# Designing a minibinder for a Pseudonocardia ATP/GTP-binding protein

The binder covers a largely hydrophobic surface of this Pseudonocardia ATP/GTP-binding protein, where a helix runs beside an exposed strand edge. All structures and binding effects here are computed, and none is measured.

Target: MGAPPAGPAAAAAVPPAPAVLARRAVELLGLPRPAPQISIADRAYVGMPIWLWIAGGPANVGPVSATATAGTAQVTATARLTRTEWSMGPAGDVVRCSGPGTPWAGEPGPSPDCGYVYSERSLPGRTGGSGRWTVTVTAVWDVTWNGVSGGAPIAGTQVVQLASSRPVSVGELQVLVTGGDS

Starting 66-residue binder: QQIYAHLTILFDSKDEGEKFAERLKKKQQEKKGDNETLEIEYEIEDVGGGQYQLDFHVTITIEDDN

Predicted starting complex, target first:
């Protein structure tokens, strides 16, 4: 192979790498941890349909965009929530919802789009002594960025996952929760 | 060397926008590198239809020797 080319002139300031601008744009999006919401007052019961949802609005479900600029280089990142995933506590019980869920307003019956029914009480022996299942919601965001650096187009994608948890006590009920006798 | 970053986002209330902006400001300052200086400003505008637009601006000044 031939000799390497002559070295470039030294000392010129180097603009930020395109990945640095993309990282700054993505960091500025400020994507929030999801706030898990569940259709229960004090505790859930085995066999009871529960609704799962997270707070809505653009800050929580997108779209949200941020732009980072250095000289003539510019990158815009845009994020949208694509799904929520709920670990309900019992092993292997994951609910996958295509969106943020529907807020419960007291309706009877199962959620139209994001719900679950426990089949196991949250006994201390099943929950590490606490008596409550740990429910974890993961908000899954698709992030895309586009821009230019040094006159050349740049683009990329990444997935950002953010999670929050809350406890849920699950018992057994001998009466109908939604309107039966005690 | 300077990087300018800008975010625009809508809220259903001015209070939600301000809370978001203050949390974002804190996050930016916590993540700042030792060789960086941040100038942060934001504004919230009532854009009608019950919505408020946050515009959040960050200027990042980076010292040359990294």
């Amino acid at each position: 192979m031939g000799a390497p080319p002559a070295g470039p002139a030294a000392a010129a300031a180097v603009p930020p790498a395109p990945a640095v601008l993309a990282r700054r744009a993505v960091e500025l999006l400020g994507l929030p941890r999801p706030a898990p919401q569940i259709s229960i007052a004090d505790r859930a019961y085995v066999g009871m349909p529960i609704w799962l949802w997270i707070a809505g609005g653009p800050a929580n479900v997108g779209p949200v965009s941020a732009t980072a600029t250095a000289g003539t280089a510019q990158v815009t990142a845009t994020a949208r929530l694509t799904r929520t995933e709920w670990s309900m506590g019992p092993a292997g019980d994951v609910v996958r919802c295509s969106g943020p869920g529907t807020p419960w307003a007291g309706e009877p019956g199962p959620s139209p789009d994001c719900g679950y029914v426990y089949s196991e009480r949250s006994l201390p022996g099943r929950t590490g002594g606490s008596g409550r299942w740990t429910v974890t919601v993961t908000a899954v965001w698709d992030v895309t960025w586009n821009g230019v650096s040094g006159g050349a187009p740049i683009a990329g994608t990444q997935v950002v996952q953010l999670a929050s948890s809350r406890p849920v006590s699950v018992g057994e009920l001998q009466v109908l929760v939604t309107g039966g006798d005690s | 060397q300077q990087i300018y970053a800008h975010l625009t986002i809508l809220f259903d209330s001015k209070d939600e926008g301000e809370k978001f902006a203050e949390r974002l400001k804190k996050k930016q300052q916590e993540k700042k590198g030792d060789n960086e200086t941040l100038e942060i400003e934001y504004e919230i505008e009532d854009v009608g239809g019950g919505q408020y637009q946050l515009d959040f601006h960050v200027t990042i000044t980076i010292e040359d020797d990294n």

Each design makes substitutions in the template, the best binder so far, and is compared with it.

## Design 1: Ile3 to Ala, His6 to Phe, Leu24 to Tyr

Binder Ile3 touches target Pro16 and Leu21, His6 pairs with target Thr67's backbone, and Leu24 meets target Leu28. What follows from replacing them?

Result: The combination is predicted to be severely damaging. No reliable complex emerges, so the cause is unclear.

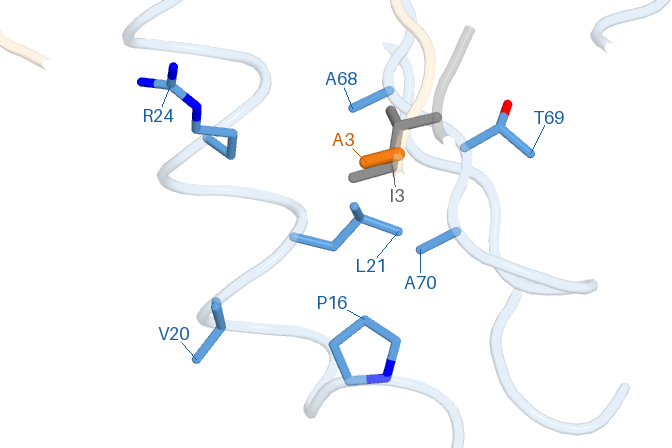
Ile3 to Ala near target Pro16 and Leu21, with the old side chain gray, the new orange and target residues blue. Dashes in these pictures mark polar contacts in a single prediction; the description keeps to bonds found in a majority of the models.

## Design 2: Tyr4 to Asn, Ile9 to Tyr, Gln28 to Ile

Binder Tyr4 pairs with target Thr69's backbone, Ile9 contacts target Pro58, Ala59 and Val64, and Gln28 touches target Leu28. How do these replacements fare?

Result: They are predicted to be highly damaging, leaving the binder's placement uncertain. Tyrosine may be too bulky at position 9.

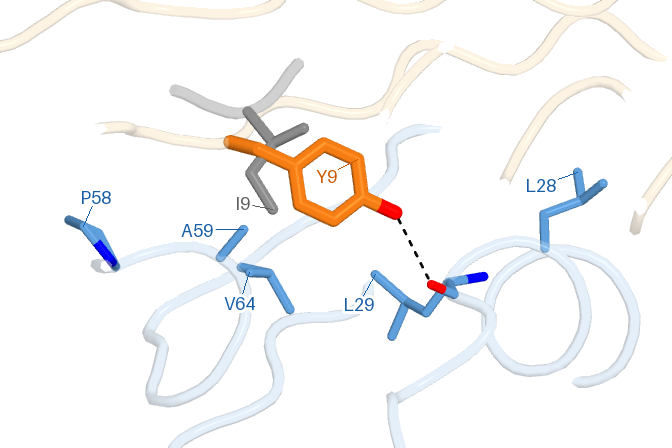
Ile9 to Tyr beside target Pro58, Ala59 and Val64.

## Design 3: Gln1 to Arg, Ile3 to Leu, Ile9 to Asn

Binder Gln1 hydrogen-bonds to target Val14's backbone and touches Pro16, while Ile3 and Ile9 make hydrophobic contacts. What happens when this strand changes?

Result: The effect is predicted to be very damaging, with no dependable binding arrangement. Polar asparagine may suit the hydrophobic patch poorly.

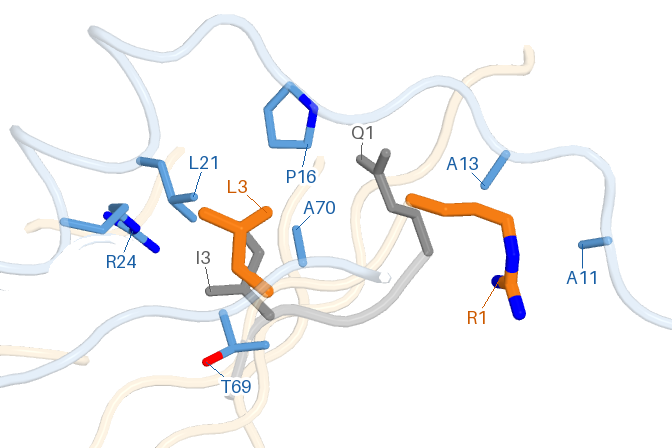
Gln1 to Arg and Ile3 to Leu near target Pro16 and Leu21.

## Design 4: Gln1 to Glu, Leu7 to Phe, Ile9 to Val

Binder Leu7 lies against target Leu28, Leu29 and Ala66, between the contacts of Gln1 and Ile9. What do an acid, a ring and a shorter branch do?

Result: Together they are predicted to be strongly damaging. Glu1 only grazes the target, Phe7 loses target Leu29, Val9 loses target Val64, and binder Leu24 leaves target Leu28. The hydrophobic fit probably loosens.

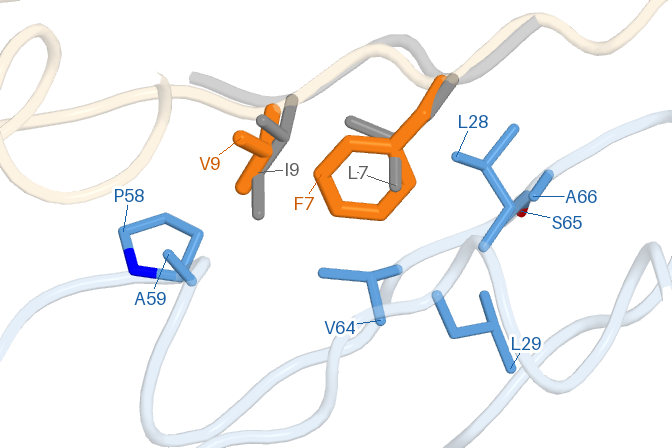
Leu7 to Phe and Ile9 to Val near target Leu29 and Val64.

## Design 5: Ile3 to Ala, Phe11 to Tyr, Leu24 to Tyr

Binder Phe11 rests on target Ala59, Ile3 on Pro16 and Leu21, and Leu24 on Leu28. How does this set compare?

Result: It is predicted to be severely damaging, without a credible complex. Ala3 and Tyr24, shared with design 1, are suspects, though neither is tested alone.

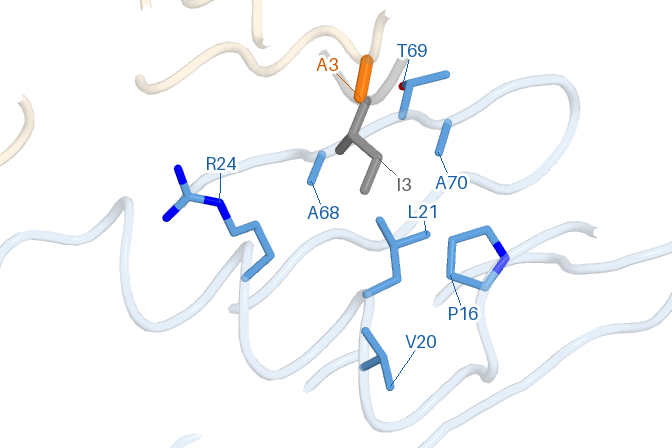
Ile3 to Ala among target Pro16, Val20 and Leu21.

## Design 6: Leu7 to Phe, Thr8 to Ile, Phe56 to Trp

Binder Leu7 and Phe56 both contact target Leu28, while Thr8 brushes target Ser65. What does added bulk do?

Result: The enlargement is predicted to be highly damaging, and the binder finds no convincing position. Crowding around target Leu28 is one possibility.

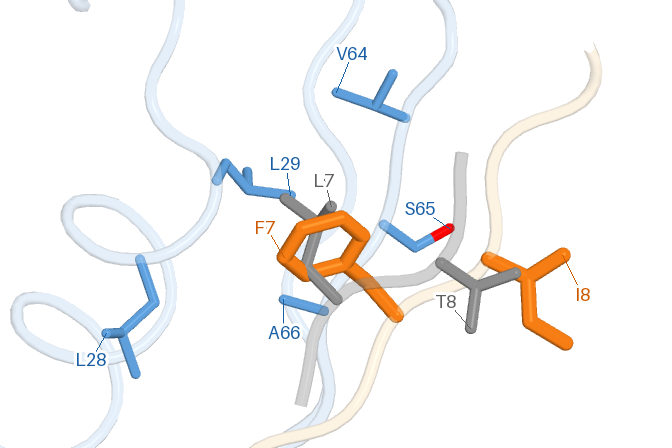
Leu7 to Phe and Thr8 to Ile near target Leu28 and Ser65.

## Design 7: Tyr4 to Lys, Ile9 to Leu

Binder Tyr4 bonds to target Thr69 through the backbone, and Ile9 covers target Pro58, Ala59 and Val64. What comes of exchanging them?

Result: The pair is predicted to be advantageous and becomes the template. Lys4 keeps the backbone bond, Leu9 contacts target Ala59 and Val64, and binder Lys27 gains a hydrogen bond to target Leu31's backbone. Leucine's different branching may seat the binder better.

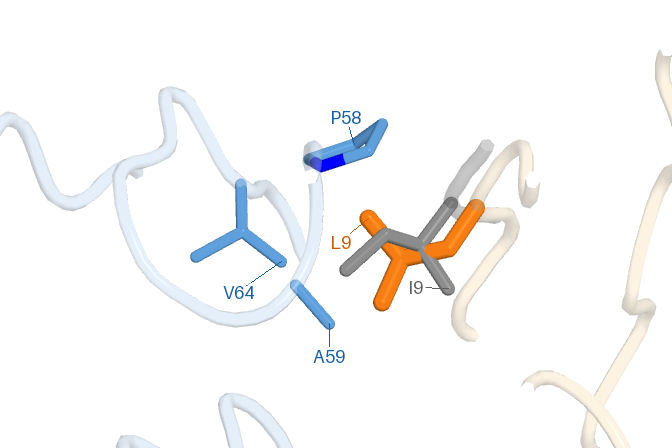
Ile9 to Leu beside target Ala59 and Val64.

## Design 8: Ala5 to Ile, Leu7 to Met

Binder Ala5 touches target Ala68, and Leu7 meets Leu28, Leu29 and Ala66. How do longer side chains fare?

Result: This change is predicted to be damaging. Ile5 adds target Arg24 and Leu28, Met7 keeps leucine's partners, and binder Val58 reaches target Leu28, but Lys27's bond disappears. Extra bulk may displace the binder's helix.

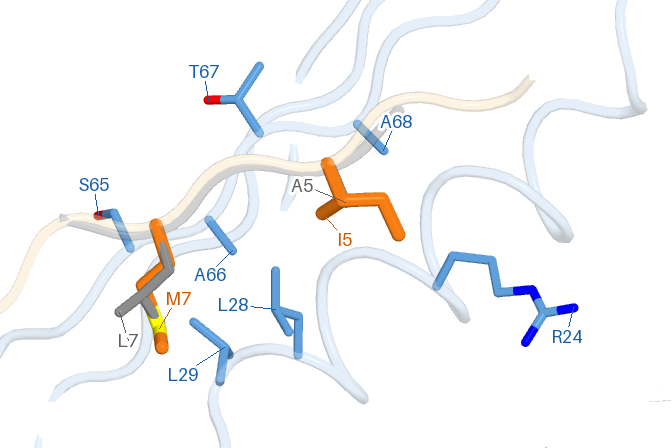
Ala5 to Ile and Leu7 to Met around target Leu28 and Ala68.

## Design 9: Lys4 to Ala, Leu7 to Ala

Binder Lys4 pairs with target Thr69, while Leu7 bridges the target's helix and strand. What does trimming both do?

Result: Trimming is predicted to be damaging. Ala4 keeps the pairing, but Ala7 loses target Leu29 and Lys27's bond goes. New contacts from binder Leu10 and Phe20 apparently cannot compensate.

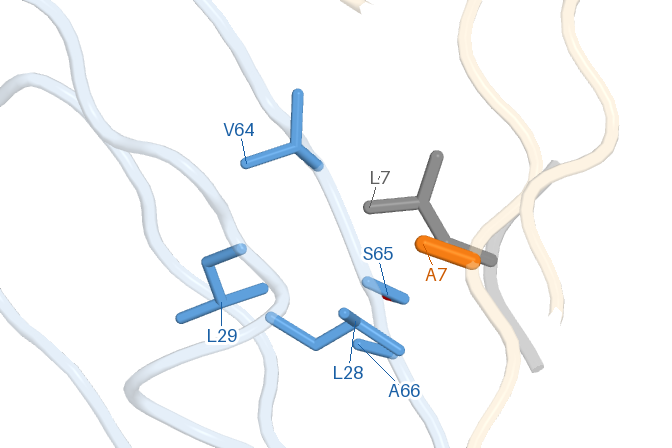
Leu7 to Ala near target Leu28, Leu29 and Ala66.

## Design 10: Phe11 to Val, Glu36 to Thr

Binder Phe11 covers target Ala59, and Glu36 forms a salt bridge with target Arg24. How do smaller residues compare?

Result: They are predicted to be very damaging. Val11 merely skims target Pro58, Thr36 makes no lasting contact, and binder Lys27 and Gln28 lose their bonds to the target's backbone. Lost packing and charge pairing may both contribute.

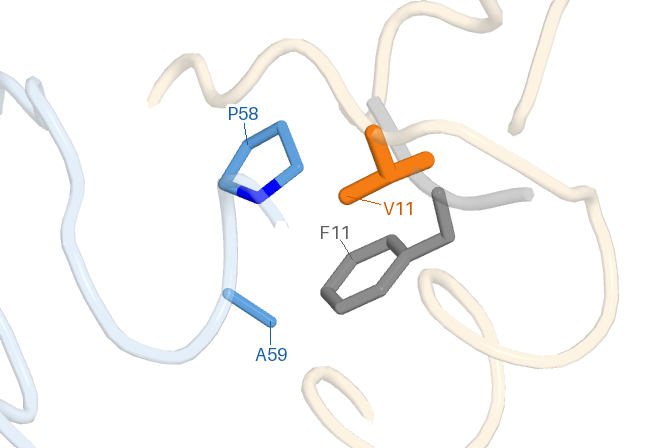
Phe11 to Val beside target Pro58 and Ala59.

## Design 11: Phe11 to Met, Lys31 to Gly

Binder Phe11 lies on target Ala59, and Lys31 on target Glu27. What does greater flexibility bring?

Result: These substitutions are predicted to be damaging. Met11 still reaches target Ala59, but Gly31 has no stable partner. Glycine may also weaken the binder's helix.

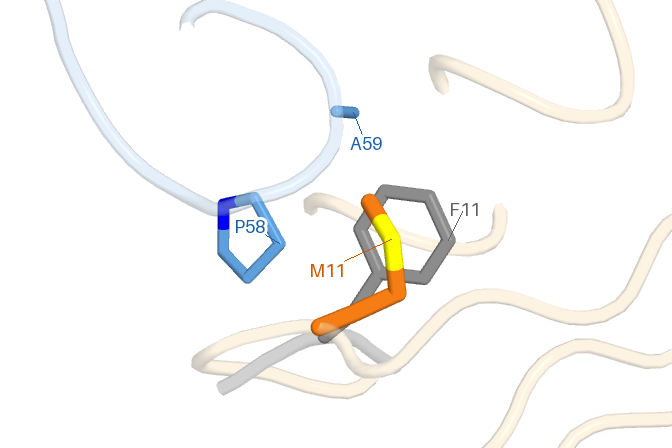
Phe11 to Met beside target Pro58 and Ala59.

## Design 12: Ala5 to Val, Gln28 to Met

Binder Ala5 contacts target Ala68, while Gln28 touches target Leu28 and hydrogen-bonds to Glu27's backbone. What do more hydrophobic residues do?

Result: The exchange is predicted to be damaging. Val5 adds target Leu28 and binder Ile3 reaches target Arg24, but Met28 cannot make glutamine's bond, and Lys27's goes too. The extra packing seems not to repay these losses.

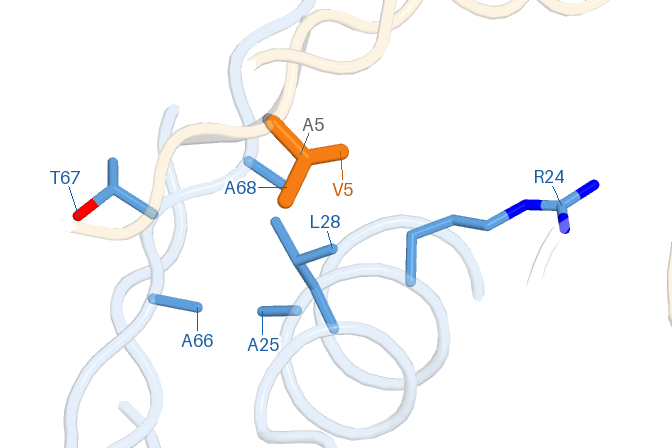
Ala5 to Val between target Leu28 and Ala68.

## Design 13: Phe20 to Tyr, Lys27 to Gln

Binder Phe20 touches target Ala59, and Lys27 bonds to target Leu31's backbone. What follows from adding a hydroxyl and removing a charge?

Result: The combination is predicted to be advantageous, giving a new template. Tyr20 retains target Ala59, Gln27 only brushes target Gly30, and binder His6 now rests against target Thr67. These contacts do not readily explain the gain, but Lys27's bond appears dispensable.

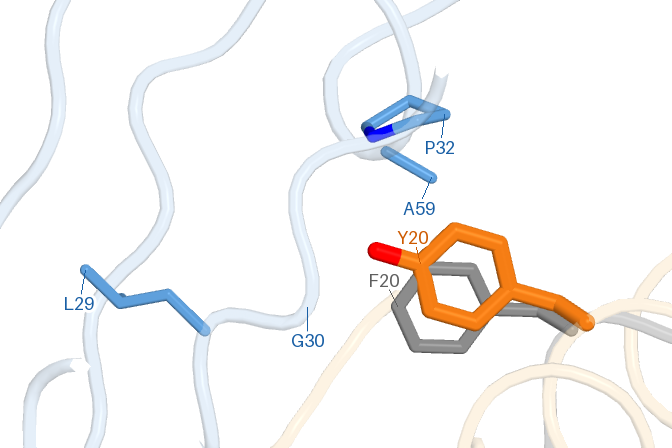
Phe20 to Tyr near target Leu29, Gly30 and Ala59.

## Design 14: Tyr20 to Val, Arg23 to Ile

Binder Tyr20 contacts target Ala59, while Arg23 bonds to target Gly30's backbone and touches Pro32. How do compact, branched residues fare?

Result: They are predicted to be severely damaging. Neither holds a target contact, probably for lack of reach. Binder Ala5 gains target Leu28, but His6 and Leu24 lose their packing.

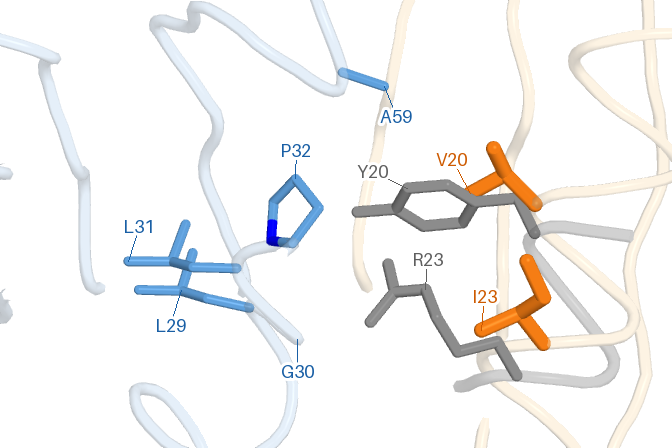
Tyr20 to Val and Arg23 to Ile near target Gly30, Pro32 and Ala59.

## Design 15: Gln1 to Met, Ala5 to Gly, Lys31 to Leu

Binder Gln1 engages target Val14 and Pro16, Ala5 touches target Ala68, and Lys31 now only grazes target Arg24 and Glu27. What do these replacements do?

Result: The set is predicted to be advantageous and is carried forward. Met1 keeps target Pro16 without the hydrogen bond, Gly5 makes little contact, Leu31 lies against target Glu27, and binder Val58 reaches target Leu28. Binder Ile3 and His6 lose some packing. Glycine may allow a closer approach, though its contribution is not isolated.

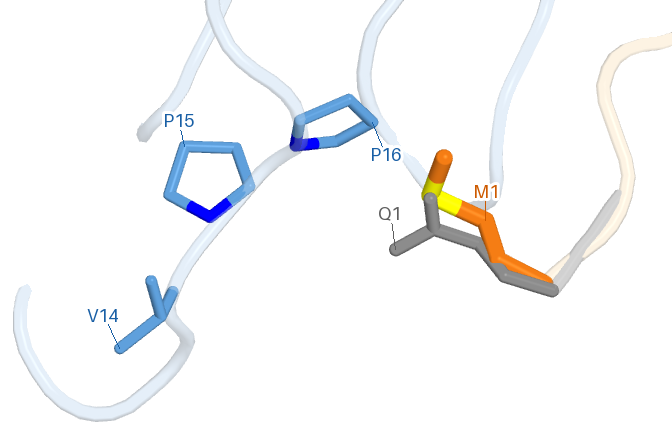
Gln1 to Met near target Val14 and Pro16.

## What this target wants

Design 15 is the best overall, with predicted binding far better than the start. It combines the substitutions of designs 7, 13 and 15.

Final binder: MQIKGHLTLLFDSKDEGEKYAERLKKQQQELKGDNETLEIEYEIEDVGGGQYQLDFHVTITIEDDN

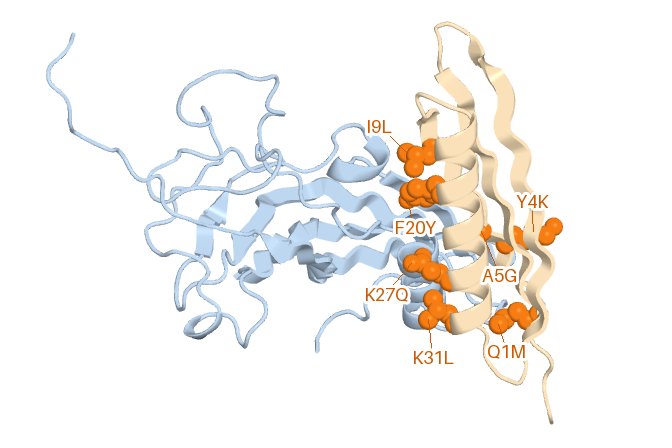
The final complex, with the target pale blue, the binder pale orange and changed side chains as orange spheres.

The predictions favor a binder strand whose positions 4 and 6 pair with the backbone of target Thr69 and Thr67. Along it, they favor hydrophobic Met1 and Ile3 against target Pro16 and Leu21, a tiny residue at 5, leucines at 7 and 9, and Phe11 over target Ala59. Binder Leu7, Leu24, Phe56 and Val58 surround target Leu28.

Polar partners complete the modelled interface. Binder Tyr20 hydrogen-bonds to the backbone of target Leu29 and Gly30, Arg23 to that of Gly30, and Gln28 to that of Glu27, while binder Glu36 pairs with target Arg24.

The predictions disfavor bulkier residues at binder positions 5, 7, 24 and 56, and shorter ones at 3, 7, 11, 20, 23 and 36. Because substitutions always came in groups, these preferences remain inferences.